A protein surface that mixes small nonpolar side chains with charges of both signs poses an awkward chemical problem. Alanine and glycine offer little area to bury, while a charged group gives up its water reluctantly unless a partner is placed to receive it. A site of this kind, on a bacterial YdhG-like domain-containing protein, was the target for a nanobody of 122 residues. All structures and changes in binding described here came from computation, and none was measured.

The target sequence was: MEAFDDIHARLRAVMLDNAPGQVVGKDEAGDLVVRTAAVDPKTGQPGWFGTVTIKKSYVAYHLMPLYTDAALSESVSPALAKRRQGKTCFNFKAVDEALFGELALLTRRAAGL

The starting nanobody was: QVQLQESGGGLVQAGGSLRLSCAASGNISTFARTGWYRQAPGKEREFVASIFRDGLTVYADSVKGRFTISRDNAKNTVYLQMNSLKPEDTAVYYCAVRQALSPSGFIFVEYWGQGTQVTVSS

Predicted starting complex, target first:
Amino acid sequence: MEAFDDIHARLRAVMLDNAPGQVVGKDEAGDLVVRTAAVDPKTGQPGWFGTVTIKKSYVAYHLMPLYTDAALSESVSPALAKRRQGKTCFNFKAVDEALFGELALLTRRAAGL
Amino acid sequence: QVQLQESGGGLVQAGGSLRLSCAASGNISTFARTGWYRQAPGKEREFVASIFRDGLTVYADSVKGRFTISRDNAKNTVYLQMNSLKPEDTAVYYCAVRQALSPSGFIFVEYWGQGTQVTVSS
Repeated sequence: MEAFDDIHARLRAVMLDNAPGQVVGKDEAGDLVVRTAAVDPKTGQPGWFGTVTIKKSYVAYHLMPLYTDAALSESVSPALAKRRQGKTCFNFKAVDEALFGELALLTRRAAGL
Repeated sequence: QVQLQESGGGLVQAGGSLRLSCAASGNISTFARTGWYRQAPGKEREFVASIFRDGLTVYADSVKGRFTISRDNAKNTVYLQMNSLKPEDTAVYYCAVRQALSPSGFIFVEYWGQGTQVTVSS
């Protein structure tokens, strides 16, 4: 659990540093939620950008734009894809500086940077 | 408001090449990405290629190694070089840009061209 706290802190920094202009919706121990700055006209609520959450056996990094964005999905490297679960999630059991660097780039591209 | 105009489509024999152009009325260096999509009769529109603001290019598996996307920021134009064309590449090709209103996958504005027909005969 201490190892997951360190992984979460690192991934929290990756998301926050690479998604400027987004809004923090929740920032609690082991649970970061980042929402869009603009309101989704369909729901009347801020959209979802991403989350970083400690789970039972890993830390999950979710990047919601991957859900519908084929171009962004194609930008995921083979190495990072090995951690991919479903469409939007990457799971980590250890700190990986190279993959976290790739997540930073992916997050910036998802944010339109 | 951004206007996009494709050109360069046409009829070509299998194995041949075409180069599509997409002229934008706005400054393409400010878009989160610019890309090409295609739609064959009776099929859903599918992703072909994109170039991100930072210069990364990505391709659908079906066109990798045969198609090349590029851009010329000074001319506000994006290109798709299509080599080794196959009958399966026959479709209307659309240029699209994504402009961020908010950096998220739900709050982007997409502008689309009218499309250009590419027909690859066997």

Residues were numbered sequentially along each chain, not by an antibody scheme. In the starting model, the binder's CDR2 lay across two target helices, with F52 against A71, L72, S75 and R109, while CDR3 reached neighbouring loops and the C-terminus. Each design was made from, and compared with, the best obtained up to that point, called the working design.

With R98N engineered into CDR3, the target was predicted to find the nanobody an essentially unchanged partner. The arginine had formed a salt bridge with target D69, whereas the shorter, neutral asparagine made no lasting contact. The bridge thus seemed dispensable, perhaps because binder R33 also paired with that carboxylate. The mutation was not kept.

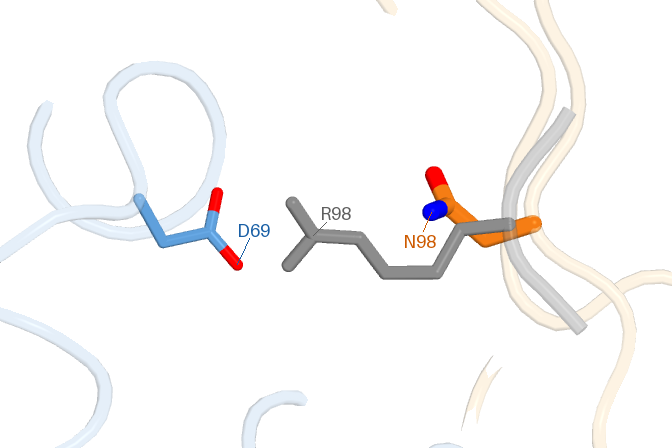
Binder mutation R98N beside target D69, with the old side chain in gray, the new one in orange and the target in blue. Here and below, any dashes link polar atoms that lie close in one sampled model; a bond that most other predictions lack is treated as absent in the text.

In the variant carrying L56E and V58R, both in CDR2, predicted recognition of the target was far poorer. L56 had rested against target S75 and R109, and V58 against A71, E74 and S75. After the change, the nanobody could not be placed reliably. Each new charge might have complemented a nearby target charge, but each also replaced a nonpolar contact. The loss could not be divided between them, and both were discarded.

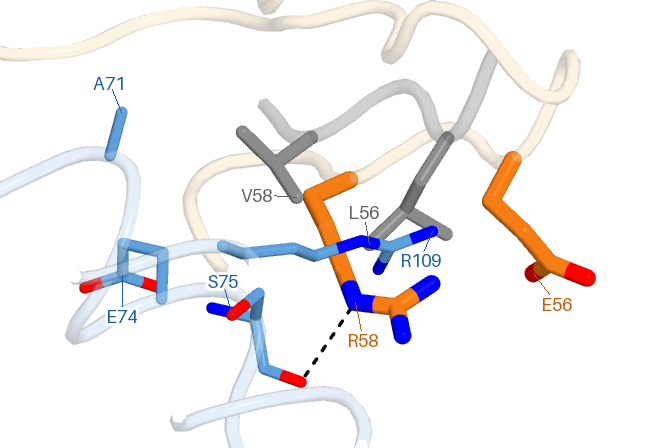
Binder mutations L56E and V58R with target A71, E74, S75 and R109.

In the presence of G105A, in CDR3, computed binding appeared unaffected. Neither the glycine nor the alanine held a persistent contact with the target, so the added methyl group had no evident partner. The starting sequence remained the working design.

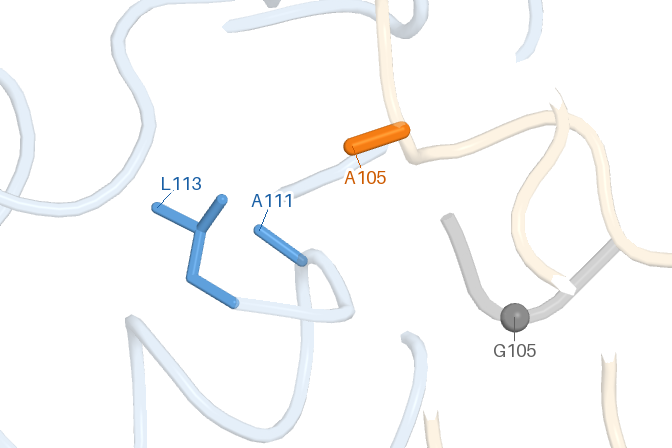
Binder mutation G105A with target A111 and L113, the old binder laid onto the new pose.

D54S, in CDR2, sent predicted binding far below that of the working design. The aspartate had formed a salt bridge with target R109, and with serine the model no longer settled on a dependable arrangement. Serine is shorter and uncharged, so the result suggested that this ion pair helped to anchor CDR2. D54 was retained.

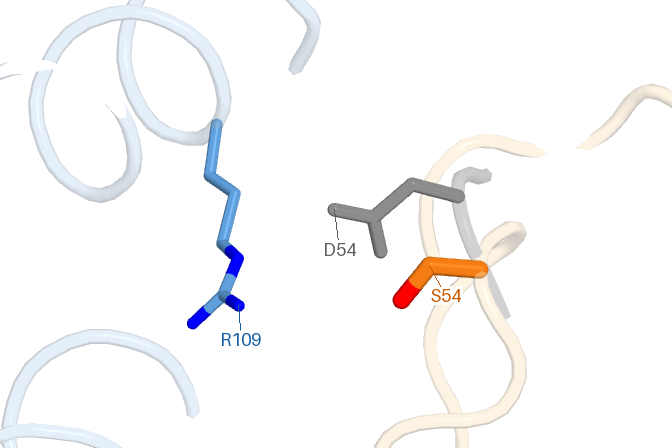
Binder mutation D54S beside target R109.

When R33I was introduced into CDR1, the nanobody became a much looser partner in the prediction. R33 had both paired with target D69 and lain against A71, and isoleucine maintained neither contact. A branched hydrocarbon offers a carboxylate no hydrogen bond, which probably contributed to the loss. Of the two arginines at D69, R33 appeared the harder to replace, and it stayed.

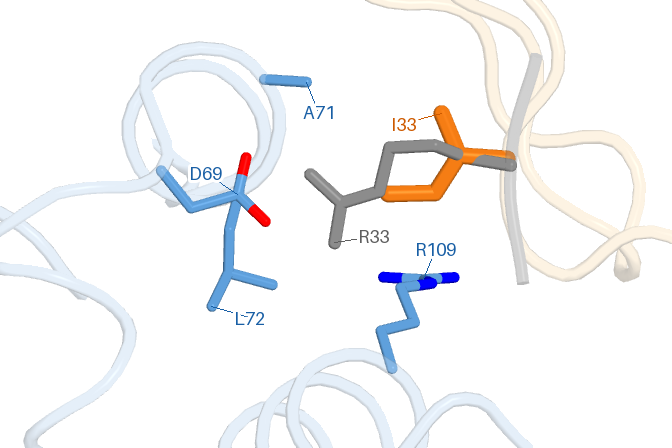
Binder mutation R33I with target D69, A71, L72 and R109.

In the variant combining V58D in CDR2 with F108G in CDR3, modelled recognition was far poorer. The nanobody adopted a different pose, in which D58 had none of the valine's contacts with target A71, E74 and S75. F108 had covered target A111 and G112, but the glycine only grazed P20. Either an acid introduced near E74 or the removal of an aromatic ring could have been responsible, and neither mutation was carried forward.

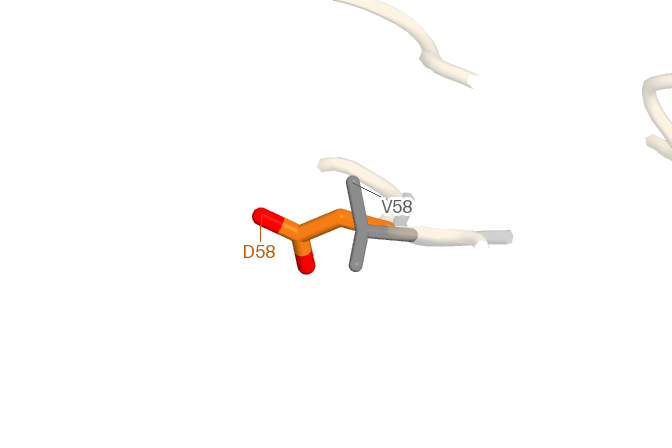
Binder mutation V58D, with the old binder laid onto the new pose and no target residue close enough to be drawn.

In the presence of V58R alone, predicted binding appeared greatly diminished. The valine's fit against target A71, E74 and S75 gave way to a complex with no well-defined geometry. Any attraction between arginine and E74 was apparently too little to offset its bulk and charge. This rejected mutation was therefore sufficient to explain the earlier loss with L56E, whose own effect remained unknown.

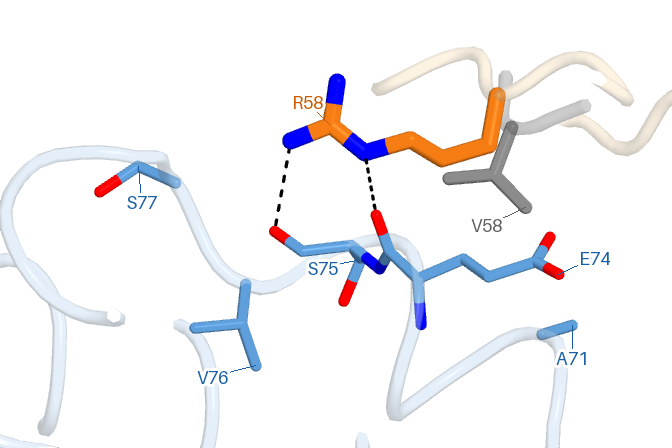
Binder mutation V58R with target A71, E74, S75, V76 and S77.

V58I brought computed binding far down relative to the working design. Isoleucine keeps the nonpolar, branched character of valine and adds only one carbon, yet the placement over target A71, E74 and S75 again became uncertain. Taken with the arginine result, this suggested little spare room against the helix, although the models did not establish a clash. Valine was kept.

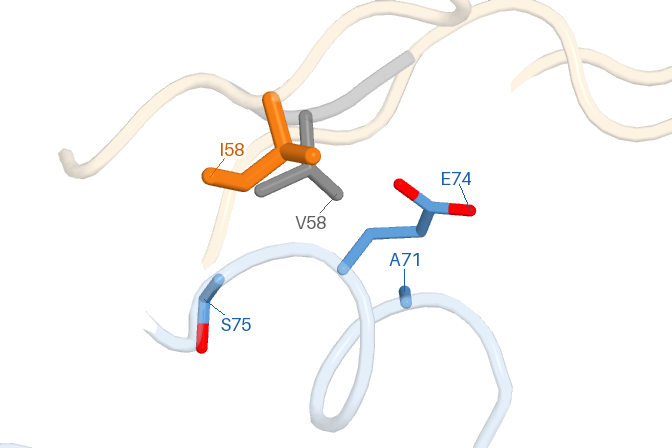
Binder mutation V58I with target A71, E74 and S75.

With I107L built into CDR3, the target was expected to bind the nanobody about as well as before. Both isomers leaned on target A38, a loop residue whose methyl group seemed indifferent to the branching of its neighbour. The working design was left as it was.

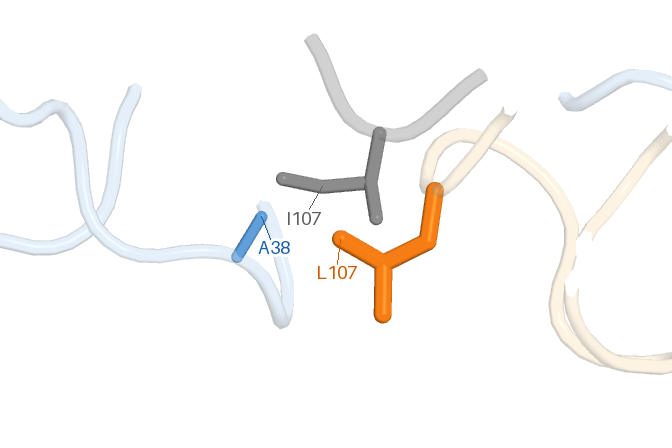
Binder mutation I107L beside target A38, the old binder laid onto the new pose.

In the R33Y variant, recognition was predicted to be much poorer. Tyrosine replaced the salt bridge to target D69 with a hydrogen bond and lay against both D69 and A71. However, the pose shifted, and framework residue K64 of the binder lost its salt bridge to target E74. The large, rigid ring may have been accommodated only at a cost to the wider fit, and the mutation was dropped.

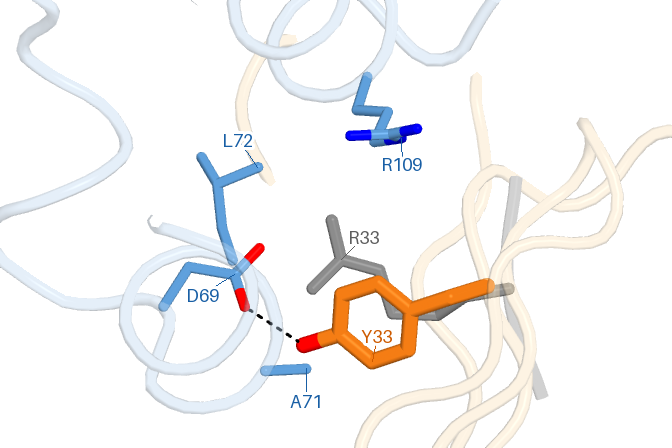
Binder mutation R33Y with target D69, A71, L72 and R109.

In the presence of R33H in CDR1 and R53G in CDR2, computed binding appeared enhanced. Histidine exchanged the arginine's salt bridge for a hydrogen bond to target D69 and lay against D69 and A71, while glycine gave up the contact of R53 with target L113. Elsewhere, binder R98 gained close contact with D69, whereas the binder's A32, V58 and K64 lost their contacts with target G112, A71 and E74, respectively.

Tyrosine had made the same local contacts and lost the same K64 bridge, so these features did not explain the difference. The smaller imidazole may have fitted more easily, but neither mutation was tested alone and the gain belonged to the pair. Both entered the working design.

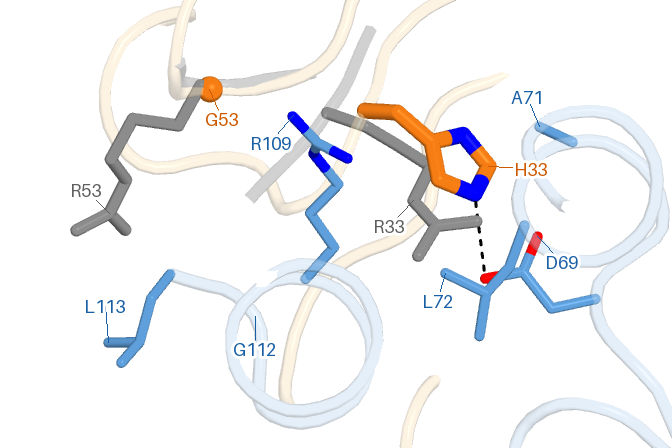
Binder mutations R33H and R53G with target D69, A71, L72, R109, G112 and L113.

G105A, made in this new background, moved predicted binding up. The glycine had brushed target Q22 and T36, and the alanine lightly touched T36, A37 and A38, while the adjacent binder residue F106 came to rest on target A19. Alanine restricts backbone freedom and may have favoured a CDR3 conformation that presented this ring to the target. The same mutation had been neutral earlier, so its value appeared to depend on the rest of the binder. It was carried forward.

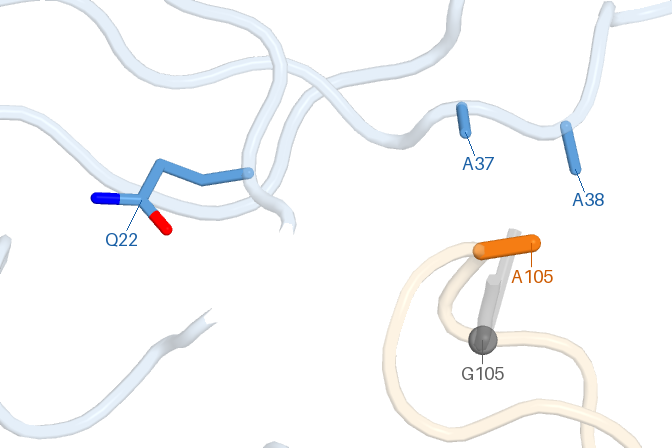
Binder mutation G105A with target Q22, A37 and A38.

With L56R engineered into CDR2, the target was predicted to find a far looser partner. Leucine had lain against target R109, and its replacement left the nanobody without a reliable orientation. Repulsion between the two arginines, close to the salt bridge made by binder D54, was a plausible cause. The mutation was rejected.

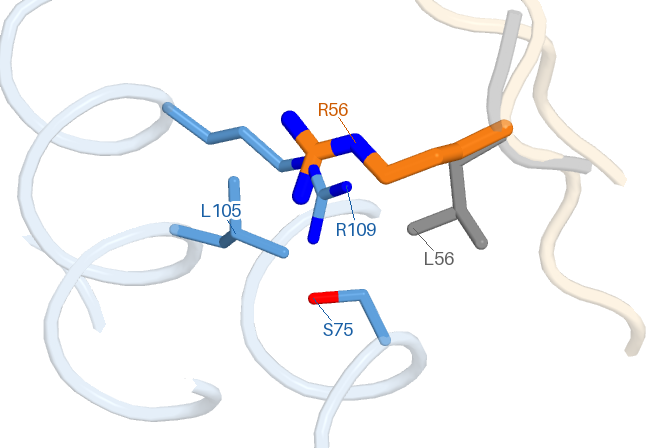
Binder mutation L56R with target S75, L105 and R109, the variant laid onto the earlier design's pose.

In the L56Y variant, modelled recognition was intact but no better. Tyrosine preserved the contact with target R109 and added one with S75, and binder A105 settled against target A37. Position 56 thus seemed to tolerate a bulky neutral side chain, consistent with charge having been the difficulty for arginine. The extra contacts brought no evident gain, and leucine remained.

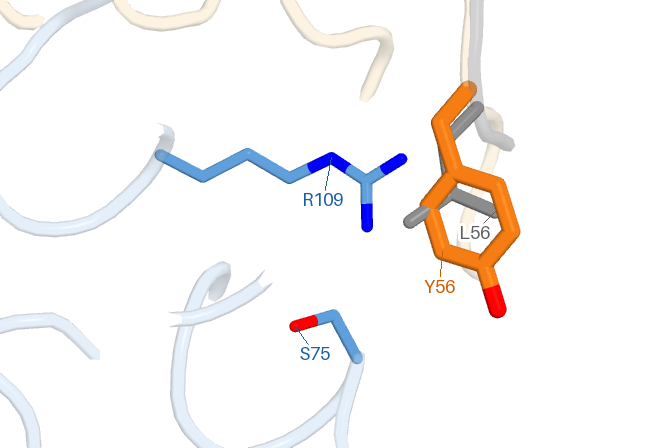
Binder mutation L56Y with target S75 and R109.

In the presence of G53K, in CDR2, predicted binding appeared enhanced. Where glycine had made no sustained contact, lysine donated a hydrogen bond to the backbone of target G112 and lay along L113. A flexible hydrocarbon chain ending in an amine seemed well suited to this C-terminal segment, which offered both a nonpolar side chain and an accessible backbone carbonyl. K53 joined the working design.

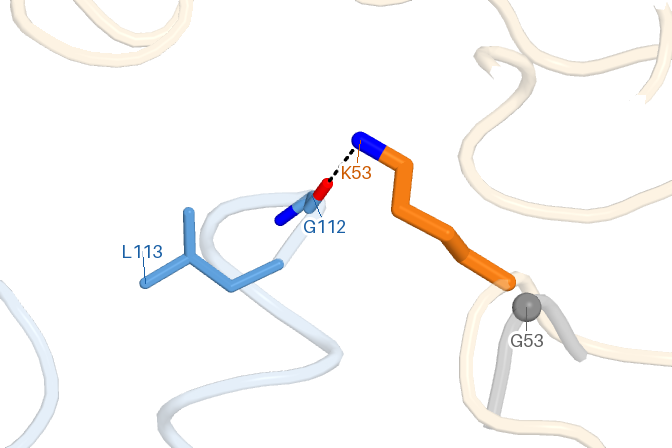
Binder mutation G53K with target G112 and L113.

A100I, in CDR3, left computed binding about level with the working design. Isoleucine reached target G112, which alanine had not steadily touched. At the same time, binder K53 lost its contacts with G112 and L113, and binder A105 lost a backbone hydrogen bond to target A37. The new contact appeared to have been traded for existing ones, and the mutation was not adopted.

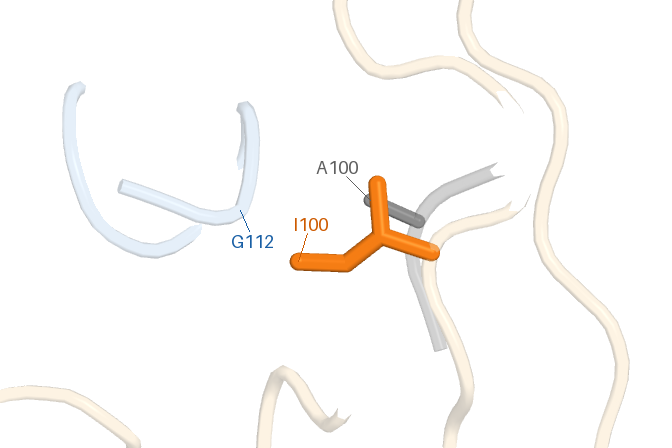
Binder mutation A100I beside target G112.

The best design overall therefore differed from the start by R33H, R53K (reached by way of glycine) and G105A. It was predicted to bind far better than the starting nanobody, and its interface was modelled with confidence.

Its sequence was: QVQLQESGGGLVQAGGSLRLSCAASGNISTFAHTGWYRQAPGKEREFVASIFKDGLTVYADSVKGRFTISRDNAKNTVYLQMNSLKPEDTAVYYCAVRQALSPSAFIFVEYWGQGTQVTVSS

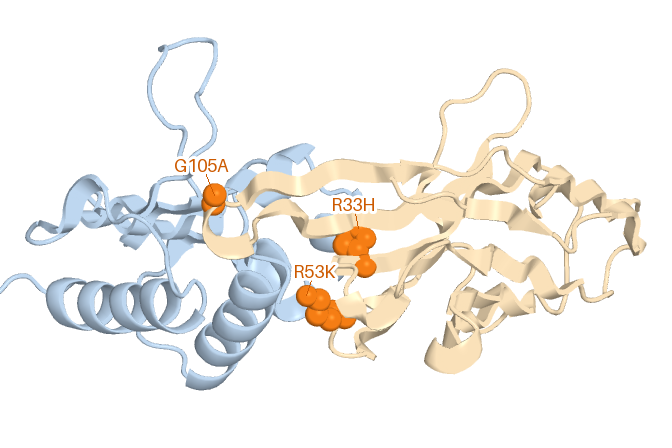
The whole final complex, with the target in pale blue, the binder in pale orange and the side chains that differ from the start as orange spheres.

Taken together, the predictions favoured a closely fitted CDR2 on the target's helices. This meant an acid at binder position 54 for target R109, a neutral residue such as leucine or tyrosine at 56, and valine at 58 against E74 and S75. Lysine was preferred to glycine at 53, where it engaged the target's C-terminus. At target D69, the favoured design supplied a compact hydrogen-bonding ring, H33, alongside a salt bridge from R98, although that bridge had been dispensable while R33 was present. In CDR3, alanine was favoured at 105 once positions 33 and 53 had changed, with its backbone bonded to target A37 in the final model.

Aromatic binder residues covered much of the remaining site: F47 on A71 and E74, F52 across both helices, F106 on A19, Q22, T36, F49 and A111, and F108 on A111 and G112. Their importance was inferred from contacts, since none was mutated alone. The predictions argued against removing the charge at 54, placing a positive charge at 56, enlarging 58 by even one carbon, or using isoleucine or tyrosine at 33, and they gave no advantage to extra contacts won at the expense of existing ones.